A protein surface built from strands and loops poses a mixed chemical problem: a binder must replace the water around polar backbone and charged side chains while fitting against the nonpolar groups between them. Here that surface belongs to a GIY-YIG domain-containing protein from Alteromonas.

Target sequence: MSSNTHKRDNLCEAKAATAWYLYLIENRLGQLYTGITTDPKRRIAQHRGEKVGGAKALKGKSPLTFRAIFQLSNKSEAAVLECKVKKLTRTQKNNIIQSGKLELTNKDGTLTFNCIRAELVDSLPT

Starting 65-residue minibinder: QRFPEDVPYYIEKLPNNNVTITLFAFKDGKQYRYSRYFRSKGRPYTEKELEELVEIAYREFKALQ

This is the structural model for those sequences.
Amino acid sequence: MSSNTHKRDNLCEAKAATAWYLYLIENRLGQLYTGITTDPKRRIAQHRGEKVGGAKALKGKSPLTFRAIFQLSNKSEAAVLECKVKKLTRTQKNNIIQSGKLELTNKDGTLTFNCIRAELVDSLPT
Amino acid sequence: QRFPEDVPYYIEKLPNNNVTITLFAFKDGKQYRYSRYFRSKGRPYTEKELEELVEIAYREFKALQ
């Protein structure tokens, strides 16, 4: 039988929520684009011009490839991390891609998110 | 290396070297979430040790499903 959340820190709950993702996309010129979305499959289709709404910075620069995707627990985390990652140097972004880890440090500690595999994009919850 | 497959997680490293591992899944518009607390042994966990802790938390999470 599954254990229940009790007194300590073990908690499993079902809450109405939408998945949020932070991604790094590489264009044909090798440039990296940082974004967030609730649907990476739809978002990259937009960026490729297959659907309306792609970023102007990616227009005409296909092929586009996900270099990293991180599933985050809520929109607030996604927005904070997007802002932080956009300000990083290319070397720092390369380190995120190579390690498969994204860190957020605050006064309470350090959160480290693990990268999900890009081939799973078509099966991600939306 | 990502483990488990298809289950995202994050690790919160606290100032006292204790660690909380949170796994979450989205299904049918709902988020299922499991957080597991591990006490340090007086030093930071190595990366290999953190991978082992994630595996423990994952097995516990799956048992609740």
């Amino acid at each position: 039988m599954s254990s229940n959340t009790h007194k300590r820190d073990n908690l499993c709950e079902a809450k109405a929520a939408t998945a949020w993702y932070l991604y790094l996309i590489e264009n044909r010129l090798g440039q990296l684009y940082t974004g967030i979305t609730t649907d990476p499959k739809r978002r990259i289709a937009q960026h490729r011009g297959e659907k309306v709404g792609g970023a102007k910075a990616l227009k005409g620069k296909s092929p586009l490839t996900f270099r990293a995707i991180f599933q985050l627990s809520n929109k607030s985390e996604a927005a904070v991390l997007e802002c932080k990652v956009k300000k990083l140097t290319r070397t720092q972004k390369n380190n995120i891609i190579q390690s498969g880890k994204l860190e957020l440090t605050n006064k309470d500690g350090t959160l480290t998110f693990n990268c999900i595999r890009a081939e799973l994009v078509d099966s991600l919850p939306t | 290396q990502r483990f488990p497959e298809d289950v995202p997680y994050y690790i919160e490293k606290l100032p006292n070297n204790n660690v909380t591992i949170t796994l979450f899944a989205f299904k049918d518009g709902k988020q299922y979430r499991y957080s597991r607390y591990f006490r340090s042994k007086g030093r930071p966990y190595t990366e290999k040790e953190l991978e082992e802790l994630v595996e423990i938390a994952y097995r516990e999470f799956k048992a609740l499903q």

All structures and effects on binding come from a predictive model, not from measurement. Residues belong to the binder unless marked as the target's.

## Step 1: L14->K

The prediction for L14->K is enhanced binding, making it the running best. On strand 1, leucine grazes target D108, and lysine grazes target D108 and G109. With so little contact, attraction between opposite charges is a plausible explanation.

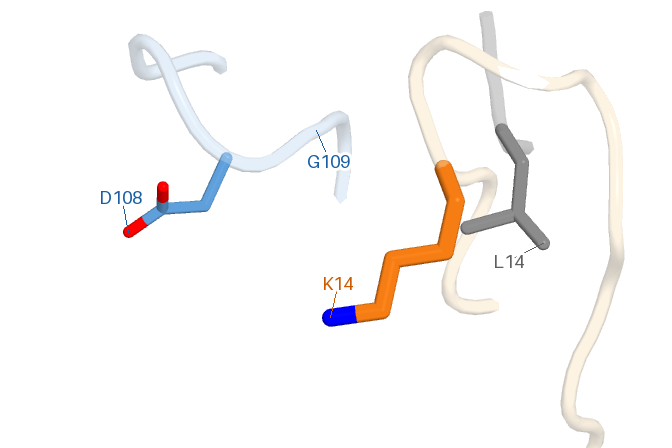
L14->K beside target D108 and G109, with the old side chain gray, the new one orange and target residues blue. Throughout, dashed lines are the polar contacts of just the one model drawn; some don't hold up in repeat predictions, and the text doesn't count them.

## Step 2: Y10->E

Built from the running best, Y10->E is predicted to be a far weaker binder and is dropped. This strand 1 tyrosine rests against target S73, L111 and F113, whereas the glutamate variant cannot be placed reliably. Burying a charge on that largely nonpolar patch is probably costly.

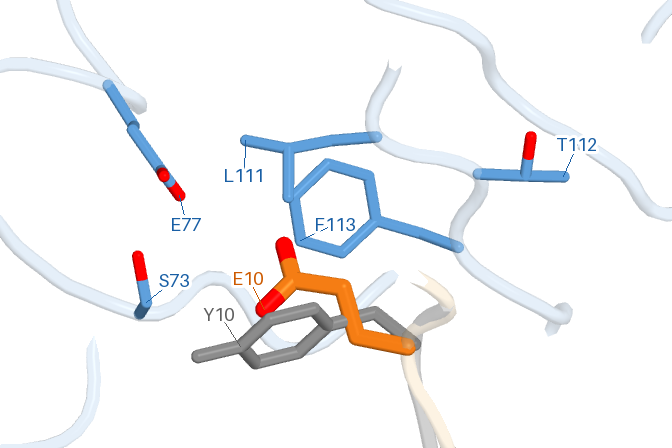
Y10->E laid onto the earlier pose, with target S73, L111 and F113.

## Step 3: F3->Y

In silico, the affinity of F3->Y is on par with the running best, so F3 stays. This loop phenylalanine only brushes target N114, and tyrosine finds no lasting partner. The position seems to contribute little.

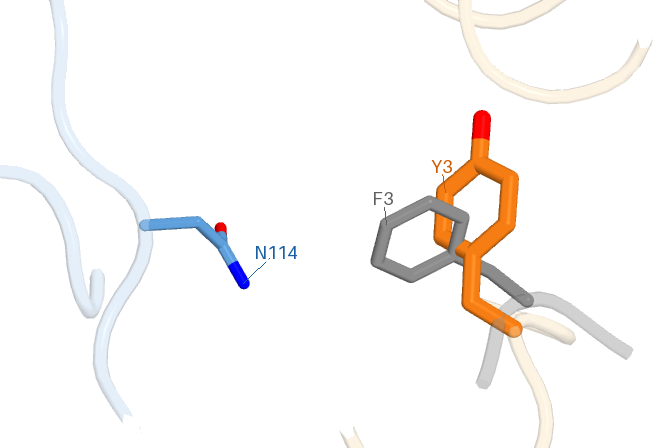
F3->Y with target N114.

## Step 4: I11->M

For I11->M, the prediction is sharply reduced binding, and isoleucine remains. I11 pairs the backbone of strand 1 with that of target T112; with methionine, no dependable pose emerges. Both offer the same backbone groups, so isoleucine's beta-branched side chain, which favors strands, may be what matters.

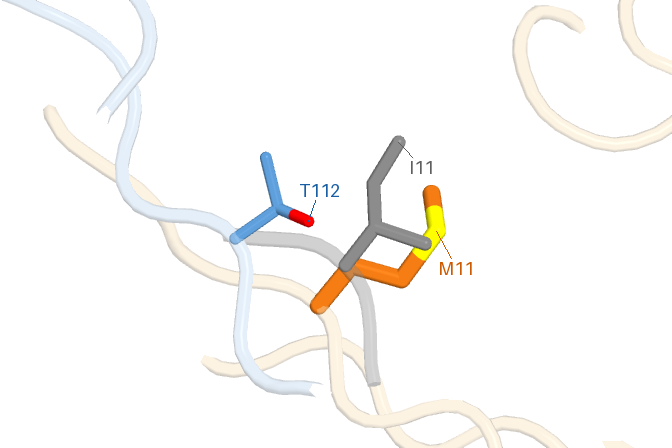
I11->M with target T112.

## Step 5: F24->S

The F24->S variant is modelled as neither stronger nor weaker and is set aside. On strand 2, a ring lying against target Q71 gives way to a hydrogen bond with the same residue. One interaction may compensate for the other.

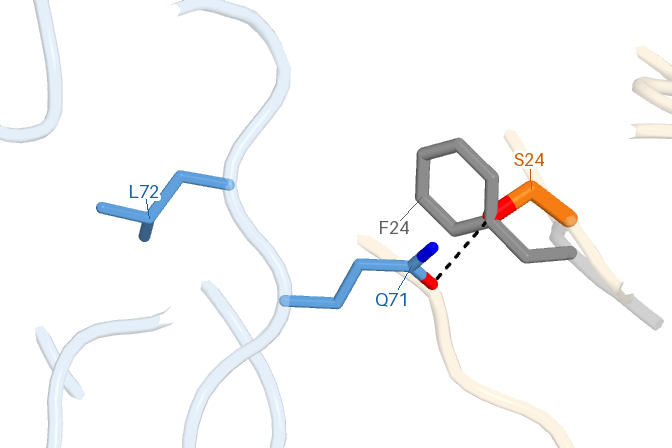
F24->S with target Q71 and L72.

## Step 6: F26->Y

With F26->Y, computed affinity improves, and the mutation is kept. The strand 2 ring still meets target P125 and now hydrogen-bonds to target Q71, while binder D6 gains a salt bridge with target R117. The hydroxyl plausibly adds a polar contact without sacrificing packing.

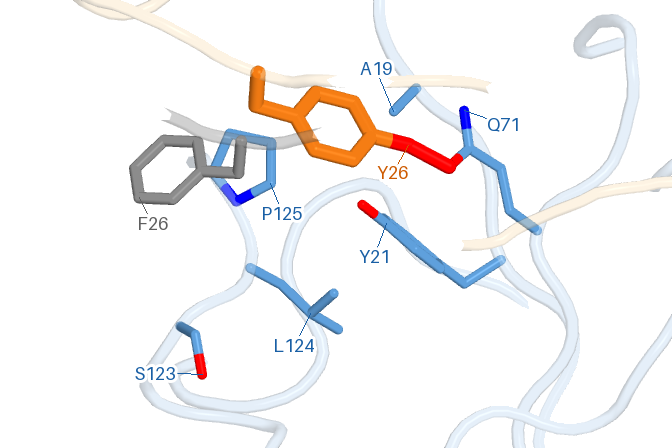
F26->Y with target A19, Y21, Q71 and P125.

## Step 7: Y9->V

Y9->V is predicted to reduce binding greatly and is discarded. On strand 1, Y9 lies against target N114 and pairs with its backbone; the valine variant has no reliable placement. Valine suits strands, so the loss probably reflects the missing bulk of tyrosine.

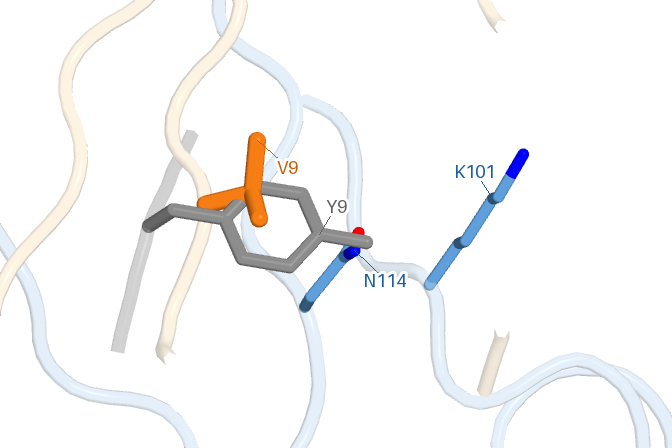
Y9->V with target K101 and N114.

## Step 8: E5->L, V7->H and P15->Y

Combining the loop mutations E5->L, V7->H and P15->Y gives a weaker predicted binder, so none is kept. Where proline meets target D108, Y15 spreads over target K107 to G109 and adds hydrogen bonds to that loop's backbone. However, position 5 loses its faint contact with target R117, position 7 its backbone hydrogen bond to target N114, and D6 its salt bridge. The losses may outweigh the gains, but no single mutation can be blamed.

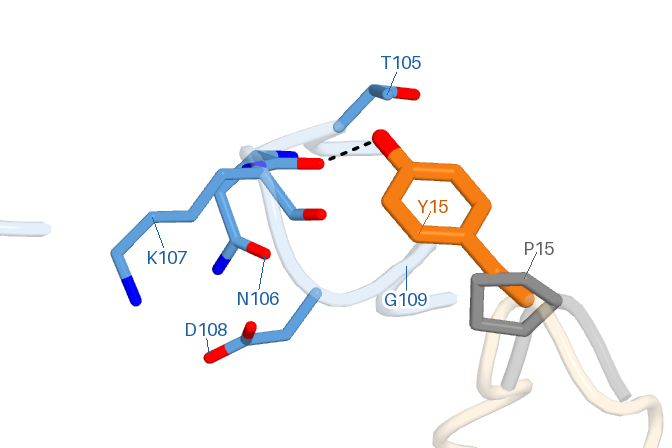
P15->Y with target T105 through G109.

## Step 9: R2->H

The computed affinity of R2->H matches the running best, which stays unchanged. Neither residue holds a contact with the target from this loop position, consistent with the neutral result.

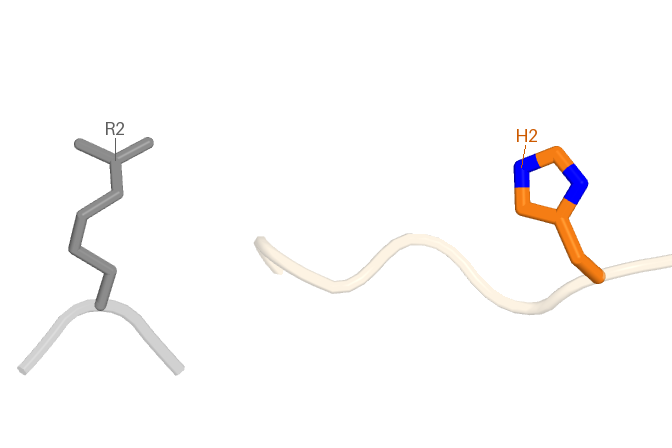
R2->H, with the old binder laid onto the new pose and no target residue near enough to draw.

## Step 10: K14->H

The prediction for K14->H is reduced binding, so lysine stays. Both residues only skim target D108, so local contacts do not explain the difference. Histidine is mostly uncharged at neutral pH, and its ranking below lysine, like leucine's, fits a preference for positive charge.

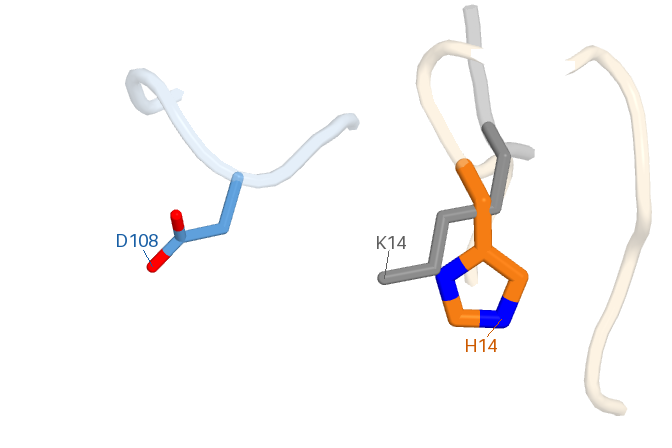
K14->H with target D108.

## Step 11: E12->Y

The E12->Y variant is modelled as a far stronger binder and becomes the running best. From strand 1, glutamate lies against target L111 alone, while tyrosine covers target D108, G109, T110 and L111. The broad ring probably improves packing, and removing a negative charge near target D108 may also help.

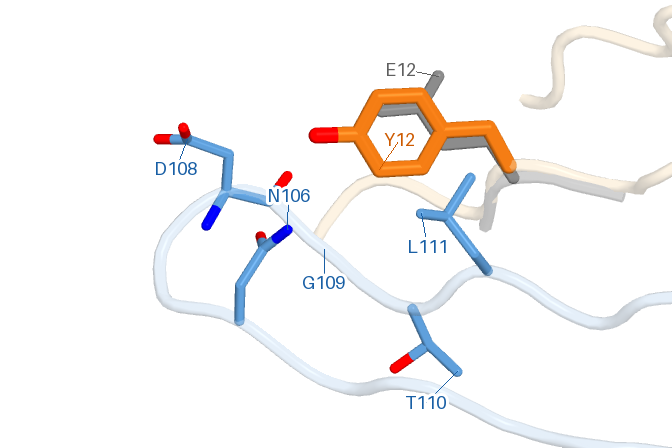
E12->Y with target N106 and D108 through L111.

## Step 12: E5->G, P8->Y and Y32->E

With E5->G, P8->Y and Y32->E together, computed affinity declines steeply, and all are dropped. G5 loses light contacts with target R117 and L120. In the same loop, Y8 gives up proline's contact with target Q71, keeps target I116, and reaches target C115, R117 and L120. On strand 3, E32 leaves target L11, E13 and A14 and merely grazes target C12. The pose shifts, and this step alone cannot separate the causes.

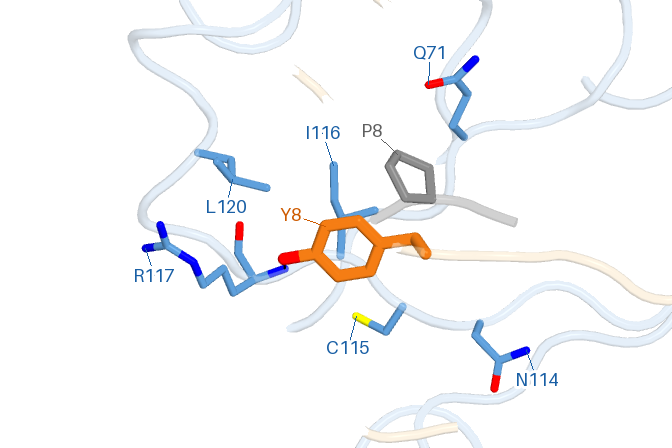
P8->Y with target Q71, C115, I116, R117 and L120.

## Step 13: Y12->F

Y12->F is predicted to leave binding essentially unchanged, and tyrosine is retained. Phenylalanine covers the same stretch, target D108 to L111. This suggests that the ring, more than its hydroxyl, supplies the advantage over glutamate.

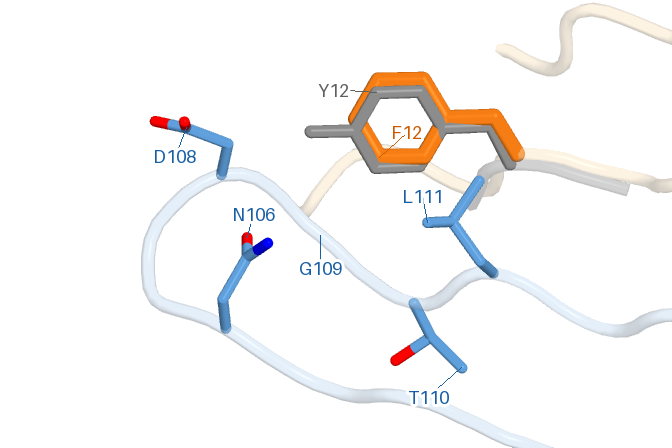
Y12->F with target N106 and D108 through L111.

## Step 14: F24->Y

Built from the running best, F24->Y is a far weaker binder in the model, so F24 stays. Tyrosine keeps phenylalanine's contacts with target Q71 and S73, adds target L72 and F113, and hydrogen-bonds to the backbone of target Q71. Yet Y9 loses its backbone pairing with target N114, and D6 and P8 lose packing. Since the small serine is tolerated in step 5, the longer side chain may be disturbing the wider interface.

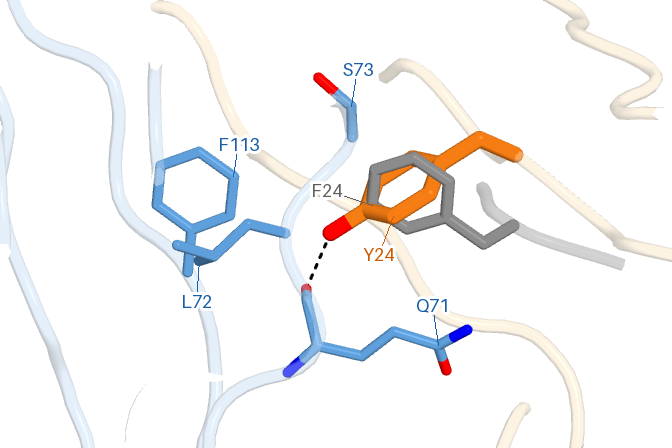
F24->Y with target Q71, L72, S73 and F113.

## Step 15: Y32->E

In silico, Y32->E alone has about the affinity of the running best and is not adopted. Contacts with target L11, E13 and A14 disappear and the pose shifts, apparently at little cost. The decline in step 12 therefore probably involves E5->G, P8->Y or the combination of mutations.

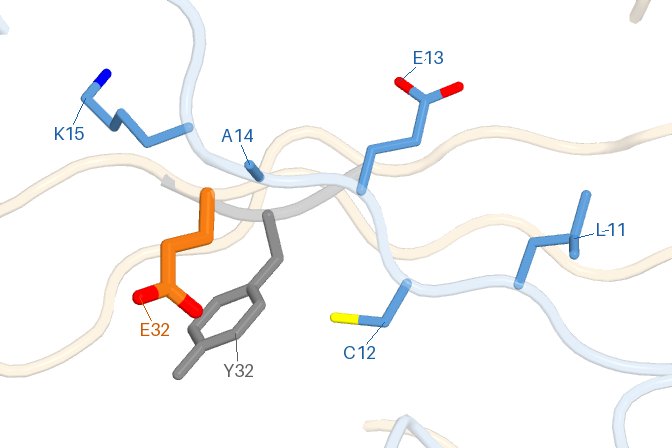
Y32->E with target L11 through K15.

## Step 16: S35->E

For S35->E, the prediction is reduced binding, and serine remains. S35 on strand 3 shares a backbone hydrogen bond with target N10; glutamate loses it and only brushes target L11. The larger, charged side chain may keep the backbones apart.

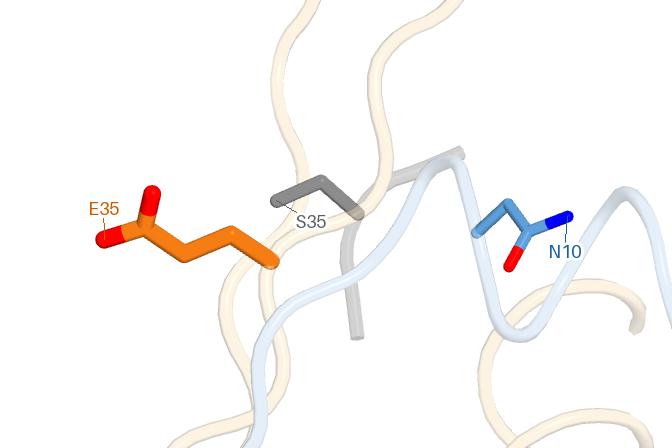
S35->E with target N10.

## Step 17: E5->R

The E5->R variant is expected to be the weaker binder and is set aside. Glutamate lightly touches target R117 and L120. Arginine settles against target R117, while D6 loses contact with target L120 and F24 with target S73. Bringing like charges together may be the cost.

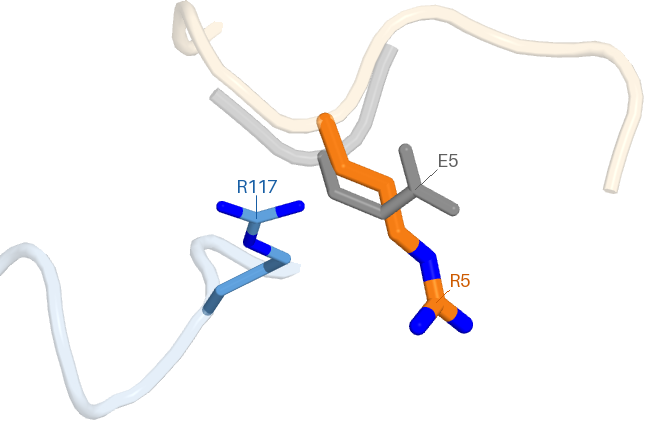
E5->R with target R117.

## Step 18: P15->K, R39->P and E60->N

With P15->K, R39->P and E60->N, computed affinity improves, and all are carried forward. Proline simply rests on target D108, whereas K15 lies along target K107 and D108 and hydrogen-bonds to their backbones, perhaps helped by the backbone NH that proline lacks. Nearby, Y12 trades packing against target D108 for a hydrogen bond to target N106, and K14 closes onto target D108. Loop position 39 and helix position 60 have no stable target contact before or after, but no mutation is tested alone, so the credit belongs to the set.

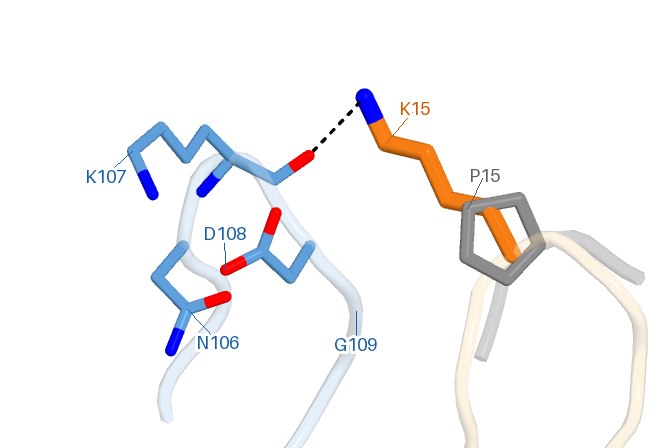
P15->K with target N106 through G109.

## What this target wants

The best design overall carries E12->Y, L14->K, P15->K, F26->Y, R39->P and E60->N. It is predicted to bind far better than the start, with a confidently modelled interface.

Final sequence: QRFPEDVPYYIYKKKNNNVTITLFAYKDGKQYRYSRYFPSKGRPYTEKELEELVEIAYRNFKALQ

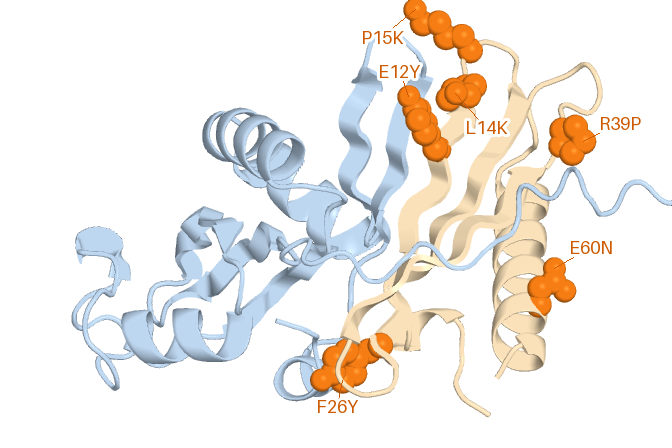
The final complex, with the target pale blue, the binder pale orange and side chains that differ from the start as orange spheres.

The predictions favor a binder whose strand 1 pairs, through positions 9, 11 and 13, with the backbones of target N114, T112 and T110. Along it, they favor tyrosine at 9 and 10, isoleucine at 11, an aromatic ring at 12, and lysine at 14 beside target D108. Tyrosine is preferred at 26, against target P125, although its hydrogen bond to target Q71 is absent from the final model. Lysine at 15 has support only as part of a set.

The predictions disfavor valine at 9, glutamate at 10, 12 or 35, methionine at 11, and arginine at 5. Position 24 accepts phenylalanine or serine but not tyrosine, a reminder that extra local contacts can come at the expense of the strand pairing.